# Side-chain substitutions in a nanobody against a bacterial carrier domain

The target is a bacterial carrier domain-containing protein, possibly a single domain of it.

Target sequence: MSLNKKAIEAAIKARIVEIAAETGDDASELGVDEIIPATGLIDSTGLLELIAWYEKTYQIPLAQEEINIDNLGSLARMAEFVLRKKGLL

Starting nanobody, numbered sequentially along the chain: EVQLLESGGGEVQPGGSLRLSCAASGFTFSLDAMSWYRQAPGKQREWVSVIMLQGMIFYAESVKGRFTISRDNAKNTLYLQMSSLRAEDTAVYYCAKSRKFREGGGADYWGQGTLVTVKP

This is the structural model for those sequences.
């Protein structure tokens, strides 16, 4: 019961804040429904780093076709995808 | 003073094509991610596409394969080539620059919009 949507959103946001800070950006006010690539808070390298961290952290191997904006484009979407992959929705 | 001016909208039949342009000024265009959003009457504004600094591009699933985003950094201009247009593509289309530090907290920067109408 410790894995829930809000907790996952917070963990992903914390990682994004760390990645953004490496390039001098502040992601602390990132909203859960914002499209992460469109915010400009992290670059292409940061997106790849985020996806690698996400796959490893949640132990969810991602097929190439699953890596898209509908599944992974926002905090809310990424959290929901984890829960669905683990059968917790 | 960030300024974004969209153009190229108009009326088109289903299956038709339009090319939207966005003239940008007041920031270093080549250093920002640029996006298109749209707002249909009575609906919330929705994200359409983004082009990132190093050329990575994403599309909303509803437009993937039909729309192409591009940019010309020499002209500070963002483009959206739309093809195979459908009635549900009718909307005001907005150019948006990436969010970054905002004085006073923040809204993204938007243009005034250009209307695309797809008539049956």
């Amino acid at each position: 019961m410790s894995l829930n949507k809000k907790a996952i959103e917070a963990a992903i946001k914390a990682r994004i804040v760390e990645i953004a800070a490496e390039t001098g950006d502040d992601a602390s006010e990132l909203g859960v429904d914002e499209i992460i690539p469109a915010t400009g808070l992290i670059d292409s390298t940061g997106l790849l780093e985020l996806i690698a961290w996400y796959e490893k952290t949640y132990q969810i191997p991602l097929a190439q076709e699953e890596i898209n904006i509908d599944n992974l484009g926002s905090l809310a979407r990424m959290a929901e995808f984890v829960l669905r992959k683990k059968g917790l929705l | 003073e960030v300024q974004l001016l969209e153009s190229g909208g108009g009326e088109v039949q289903p299956g038709g094509s339009l090319r939207l342009s966005c003239a940008a000024s007041g920031f270093t265009f080549s250093l920002d991610a640029m996006s298109w959003y749209r707002q249909a009457p009575g609906k919330q504004r929705e994200w359409v596409s983004v082009i990132m600094l190093q050329g990575m591009i994403f599309y909303a699933e509803s437009v993937k394969g039909r729309f192409t985003i591009s940019r010309d950094n020499a002209k500070n201009t963002l483009y959206l080539q739309m093809s195979s247009l459908r009635a549900e593509d009718t909307a005001v289309y907005y150019c948006a620059k990436s969010r970054k530090f905002r004085e006073g907290g923040g809204a993204d920067y938007w243009g005034q919009g250009t209307l695309v109408t797809v008539k049956p």

All structures and effects on binding described here are computed, and none has been tested by experiment.

## F58I and R99G

As far as binding the target goes, F58I with R99G is predicted to be strongly detrimental. In the starting nanobody, F58 of CDR2 lies against target P37, L47 and I69, while R99 of CDR3 forms a salt bridge with target E34. The variant cannot be placed reliably on the target. Isoleucine offers less nonpolar surface and glycine removes the charge, so either could be responsible. The starting design remains the parent, the sequence on which further substitutions are made.

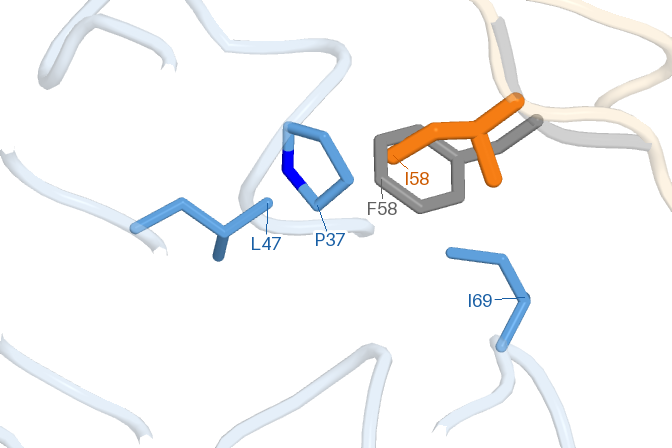
F58I beside target P37, L47 and I69, with the old side chain gray, the new one orange and target residues blue. Only one of the repeated predictions is pictured each time, with dashes for its possible hydrogen bonds; the text counts only contacts that most of the models share.

## V50I and M52W

For V50I with M52W, the predicted call is much worse. Both positions belong to CDR2: V50 rests on target P37 and A38, and M52 on target P37, D43 and L47. With both enlarged, no convincing complex emerges. Crowding of an already close fit is plausible, though it cannot be assigned to either residue. The parent is kept.

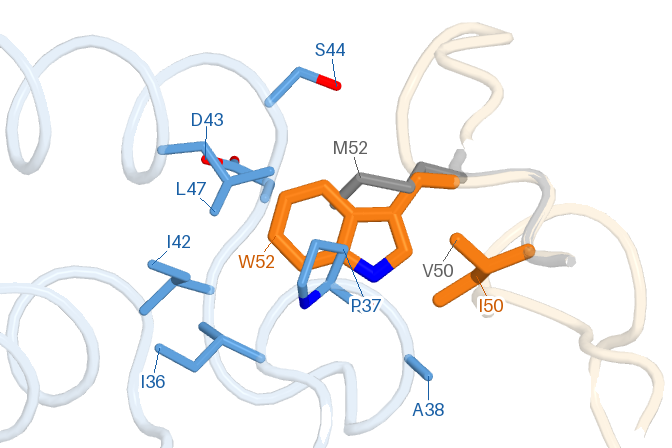
V50I and M52W laid onto the parent's pose, near target residues including P37, A38, D43 and L47.

## M56L

With M56L, modeled binding holds about level. Methionine at this CDR2 position leans on target S44, and leucine does the same. Exchanging nonpolar side chains of similar size apparently changes little here, and the substitution is not carried forward.

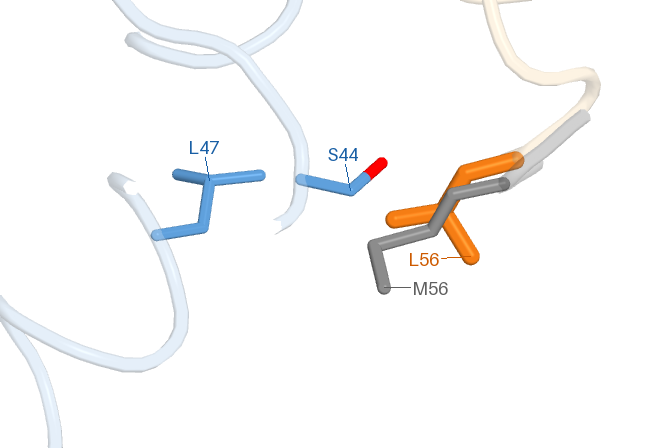
M56L with target S44 and L47.

## E103N

Relative to the parent, E103N is predicted to favor complex formation. Neither residue at this CDR3 position keeps a steady contact with the target, but the neighboring binder residue R102 gains a hydrogen bond to the backbone of target T23. The benefit therefore seems indirect. Removing a negative charge may free the arginine or ease the approach to an acidic surface. This design becomes the parent.

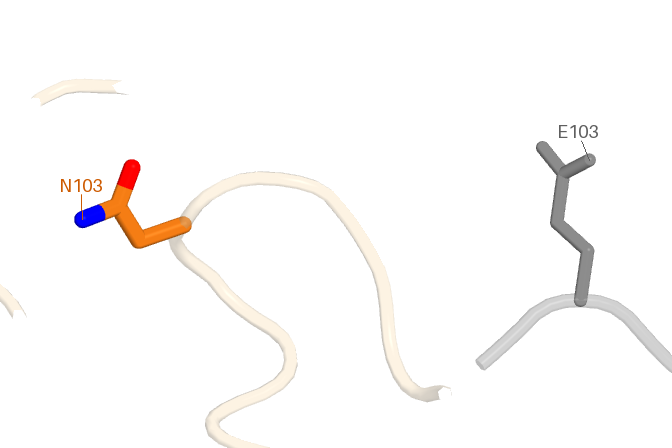
E103N, with the earlier binder laid onto the new pose and no target residue near enough to draw.

## S98N and R102Q

The call for S98N with R102Q is that predicted binding is down. In CDR3, S98 only grazes target A38, T39 and G40, whereas asparagine settles against G40. Glutamine at 102 gives up the arginine's packing and hydrogen bond with target T23. That loss is a plausible cost, although the paired change does not isolate it. Neither substitution is retained.

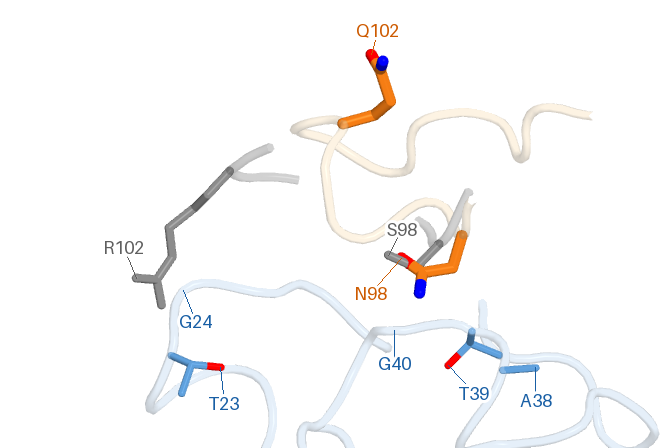
S98N and R102Q with target T23, G24, A38, T39 and G40.

## R102G

For binding to the target, R102G is expected to be detrimental. Glycine has no side chain to reach target T23, and that contact disappears. Elsewhere, binder Q54 comes against target D43, and binder D108 is no longer close to the like charge of target E34. These apparent gains do not compensate, which suggests that the arginine is useful in this parent, where it stays.

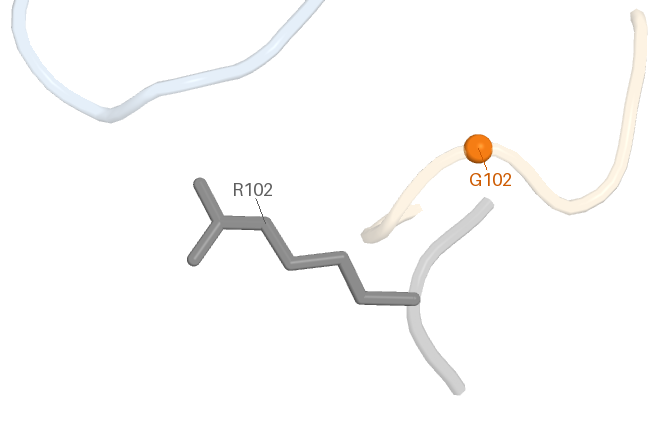
R102G, with the earlier binder laid onto the new pose and no target residue within drawing range.

## M56K and N103R

M56K with N103R draws a computed verdict of little difference. Lysine makes lighter contact with target S44 than methionine does, and position 103 still has no steady partner. Binder Q54 loses its packing on target S44, and binder R102 its hydrogen bond to target T23. The contacts alone do not explain the level result; added positive charge near an acidic target may offset the losses. The parent is unchanged.

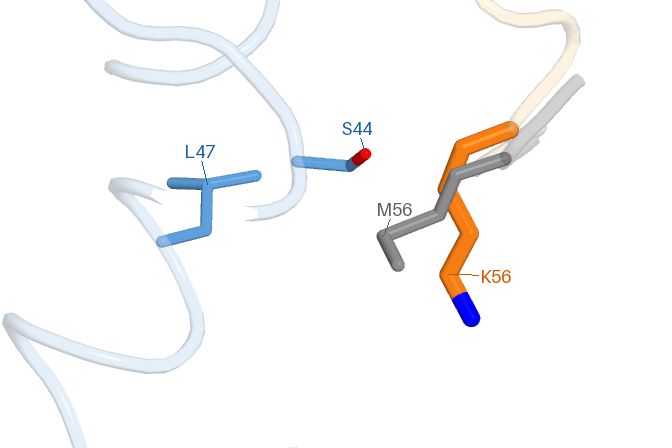
M56K with target S44 and L47.

## S98T and F101L

Under S98T and F101L, predicted binding worsens sharply. Both CDR3 residues are peripheral in the parent, with S98 brushing target A38, T39 and G40, and F101 brushing target D25. Yet the variant has no dependable binding geometry. Such light contacts do not account for so large an effect, and a change in loop shape is only a possibility. Both substitutions are dropped.

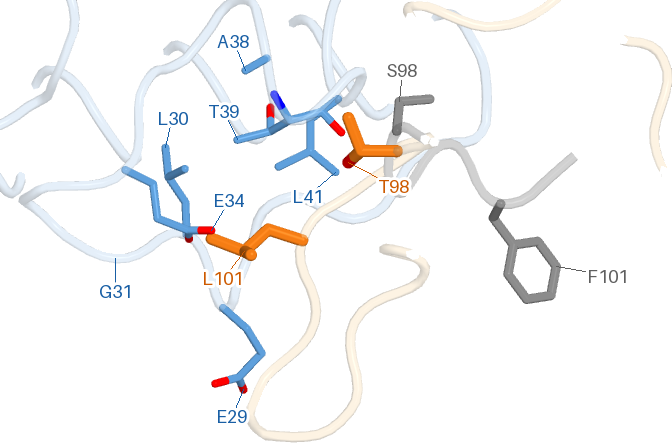
S98T and F101L laid onto the parent's pose, near target residues including L30, E34, A38 and T39.

## S35Y and R99Y

Compared with the parent, S35Y with R99Y seems in the model to strongly disfavor complex formation. S35 of CDR1 just reaches target A38. Binder R99 pairs with target E34 and shares a main-chain hydrogen bond with target T39. With the two tyrosines, the nanobody's placement becomes uncertain. Added bulk at 35 and lost charge at 99 are both candidate causes, and the parent stands.

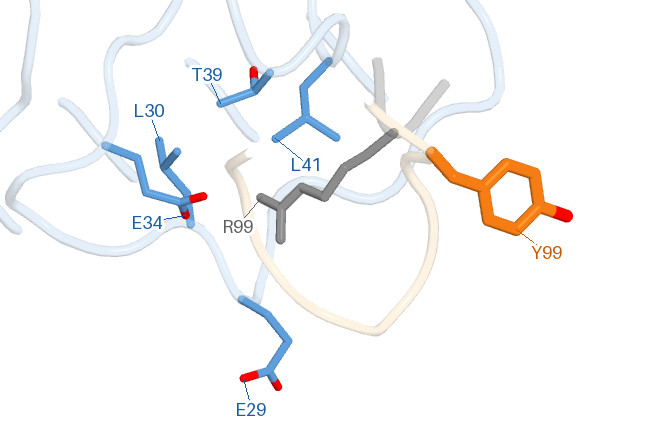
R99Y laid onto the parent's pose, with target E29, L30, E34, T39 and L41.

## M52H and F101H

The prediction for M52H with F101H is that binding is far down. Binder M52 spans target P37, D43 and L47, while F101 only skims target D25. No trustworthy complex is found for the variant. A rigid, polar imidazole may be a poor replacement for flexible methionine against proline and leucine, but a contribution from position 101 cannot be excluded. Neither change is kept.

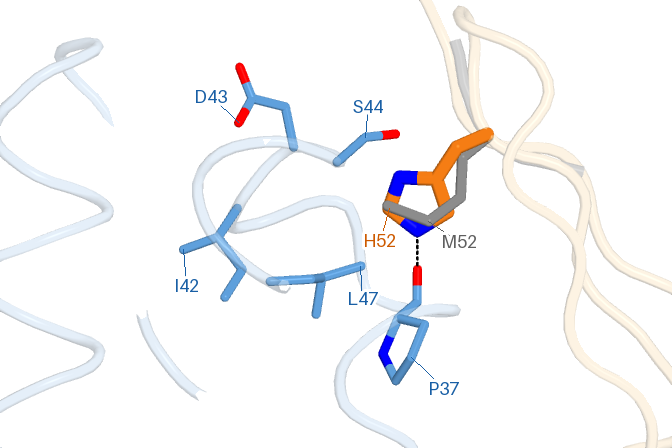
M52H with target P37, I42, D43, S44 and L47.

## R99G

Where binding is concerned, R99G alone is predicted to be severely detrimental. Glycine cannot form the salt bridge to target E34, and its flexibility may also loosen the main-chain hydrogen bond to target T39. The variant finds no well-defined position on the target. This substitution could thus have sufficed for the earlier loss with F58I, leaving the effect of that isoleucine unknown. The parent keeps R99.

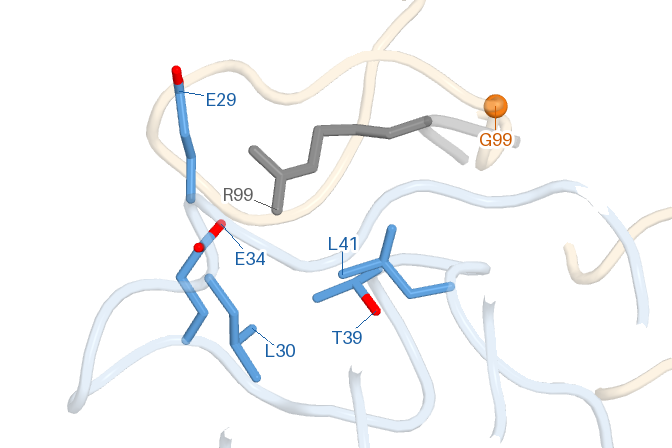
R99G with target E29, L30, E34, T39 and L41.

## Q54G

For Q54G, the predicted call is much better. Glutamine in this CDR2 position lies against target S44, which glycine hardly touches. The gain appears in its neighbors: binder L53 now hydrogen-bonds through its backbone to target S44, including a main-chain to main-chain link, and the backbone of binder M56 bonds to the same serine.

Glycine takes up little room and permits backbone angles that other residues resist, so it probably lets the loop close around the serine. A side chain can touch the target and still obstruct a better arrangement. This design becomes the parent, carrying E103N and Q54G.

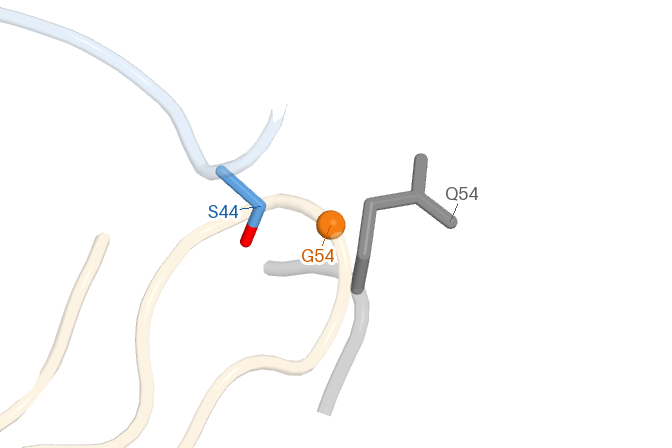
Q54G beside target S44.

## S35F

With S35F, modeled binding worsens greatly. The small CDR1 serine makes only glancing contact with target A38, and phenylalanine leaves no credible docked arrangement. Together with the earlier design containing S35Y, this suggests that there is no room for an aromatic ring. A light contact need not signal a cavity waiting to be filled. Serine is retained.

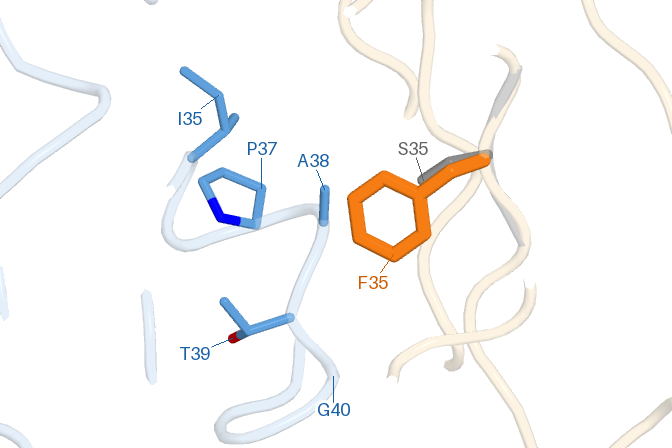
S35F laid onto the parent's pose, with target I35, P37, A38, T39 and G40.

## R99Y

Relative to the parent, R99Y is expected to disfavor complex formation. Tyrosine still lies against target E34 and T39, but the salt bridge and the main-chain hydrogen bond are gone. Neutral packing appears to be an incomplete replacement for these polar interactions, consistent with the loss seen for glycine. The arginine stays.

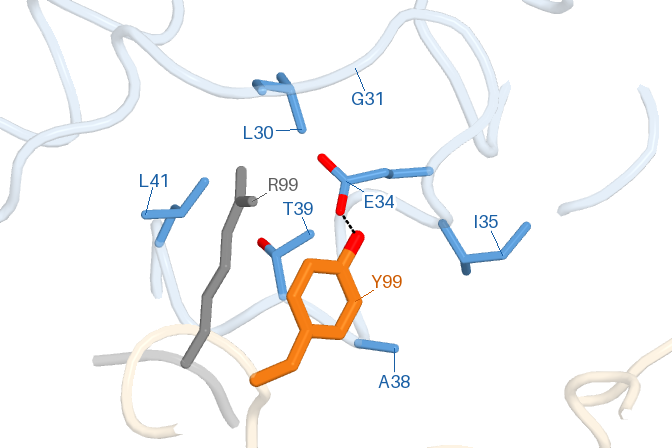
R99Y among target residues including E34, T39 and L41.

## M56F

The call for M56F is that computed binding is down. In the current parent, M56 reaches target S44, L47 and L48. Phenylalanine preserves the backbone hydrogen bond to S44 and the packing with S44 and L48, but not the contact with L47. That difference need not be the cause, since a broad, rigid ring may simply fit less comfortably against this helix. The parent is kept.

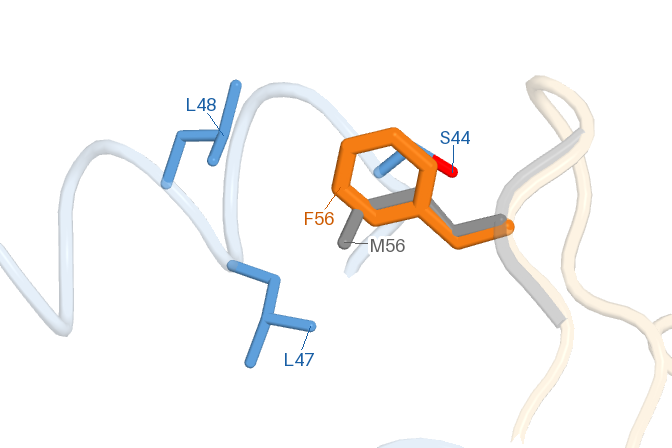
M56F with target S44, L47 and L48.

## M56K

As far as binding goes, M56K alone is predicted to be detrimental. Lysine leaves target L47 and L48 and only brushes S44, and the backbone hydrogen bonds from binder positions 53 and 56 to that serine are lost. A charged group probably suits the leucine surface poorly. Its earlier tolerance came alongside N103R, in a parent without these bonds to lose. It is not adopted.

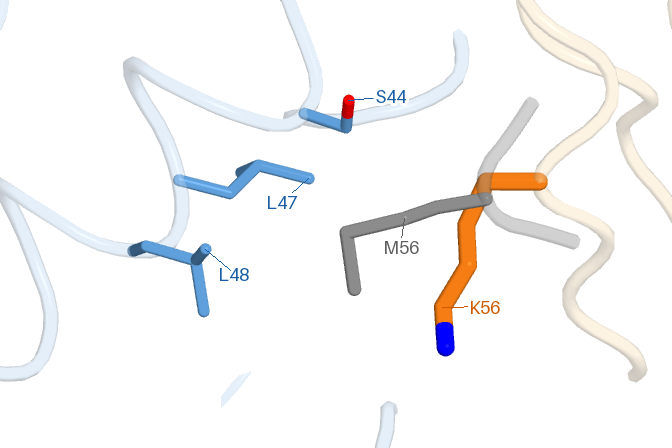
M56K beside target S44, L47 and L48.

## M52V

M52V receives a predicted verdict of worse. Valine touches target P37, D43 and L47 just as methionine does, and binder L53 even gains contact with target D43. The contacts therefore do not explain the decline. A short, branched side chain may fill the same space less well than a long, flexible one. Methionine remains.

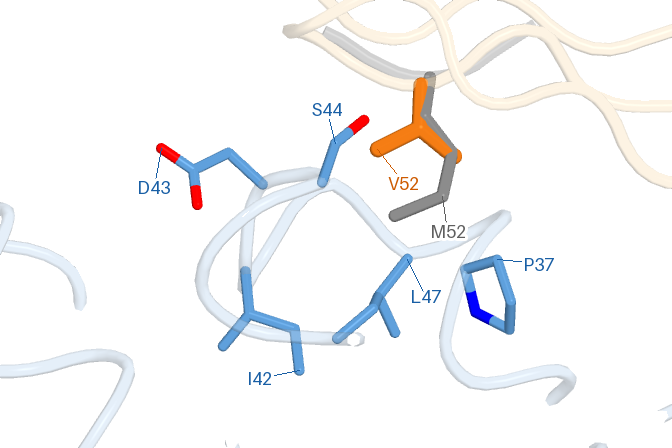
M52V with target P37, I42, D43, S44 and L47.

## Y59E

With Y59E, binding is expected to worsen. Tyrosine and glutamate at this CDR2 position both make only marginal contact with target I69, so direct contacts offer no explanation. An extra negative charge may be unwelcome near an acidic target, or the tyrosine may support the nanobody's own structure. The parent stands.

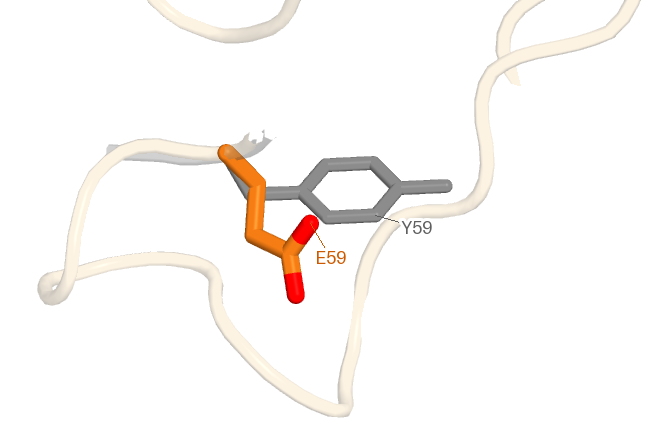
Y59E, with no target residue close enough to be drawn.

## M56L and S98G

Against the parent, M56L with S98G is predicted to favor complex formation. Leucine keeps the backbone hydrogen bond to target S44 and packs against S44 and L48, though no longer L47. Glycine at 98 grazes target A38, T39 and G40 as serine does. Elsewhere, binder M52 gains contact with target S44, binder L53 meets target D43, and the backbone of binder F101 hydrogen-bonds to target D25.

Both loops may be settling more closely. M56L alone is neutral in the starting design, but that design lacks G54, so neither substitution can take sole credit. Both are carried forward.

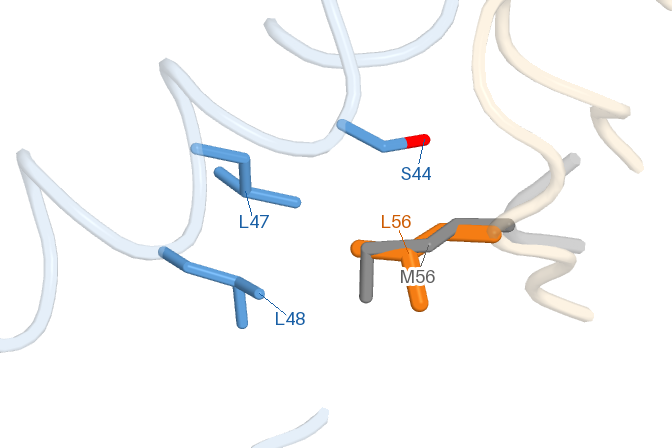
M56L with target S44, L47 and L48.

## The resulting design and what the target favors

The best design carries E103N, Q54G, M56L and S98G. It is predicted to bind far better than the starting nanobody, and its interface is modeled with confidence.

Final sequence: EVQLLESGGGEVQPGGSLRLSCAASGFTFSLDAMSWYRQAPGKQREWVSVIMLGGLIFYAESVKGRFTISRDNAKNTLYLQMSSLRAEDTAVYYCAKGRKFRNGGGADYWGQGTLVTVKP

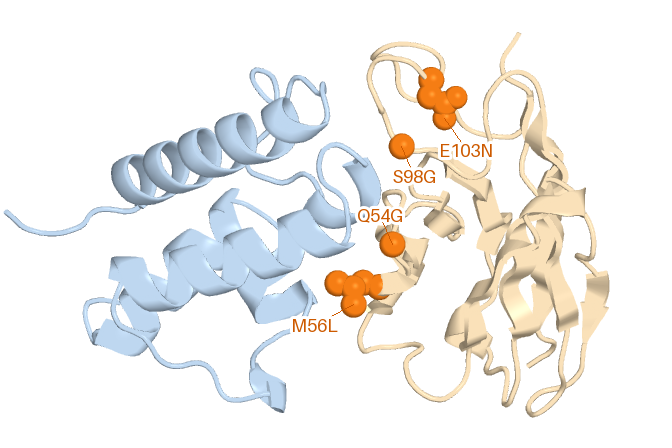
The whole final complex, with the target pale blue, the binder pale orange and side chains that differ from the start as orange spheres.

The predictions favor a nonpolar center, in which binder W47, V50, M52 and F58 cover target I35, P37, A38, L47 and I69. Methionine is preferred to valine at 52. Evidence for the others is less direct, because V50 and F58 change only in paired substitutions and W47 is never varied. Beside this center, glycine at 54 appears to let the backbone of binder L53, G55 and L56 hydrogen-bond to target S44. Position 56 then does best with an aliphatic or similarly flexible nonpolar side chain, leucine or methionine, against target L48.

In CDR3, the models favor arginine at 99, paired with target E34 and bonded through its main chain to target T39. Binder K100 adds a salt bridge to target D25, which the F101 backbone also engages. Position 98 is glycine in the best design, and asparagine is preferred to glutamate at 103. R102 is worth keeping, although its contact with target T23 does not persist in the final model.

The predictions argue against aromatic bulk at 35, a ring or a lysine at 56 once G54 is present, glutamate at 59, and the loss of R99. Overall, they favor a binder that preserves its nonpolar center, meets target E34 and D25 with positive side chains, and leaves its CDR2 backbone free to approach target S44.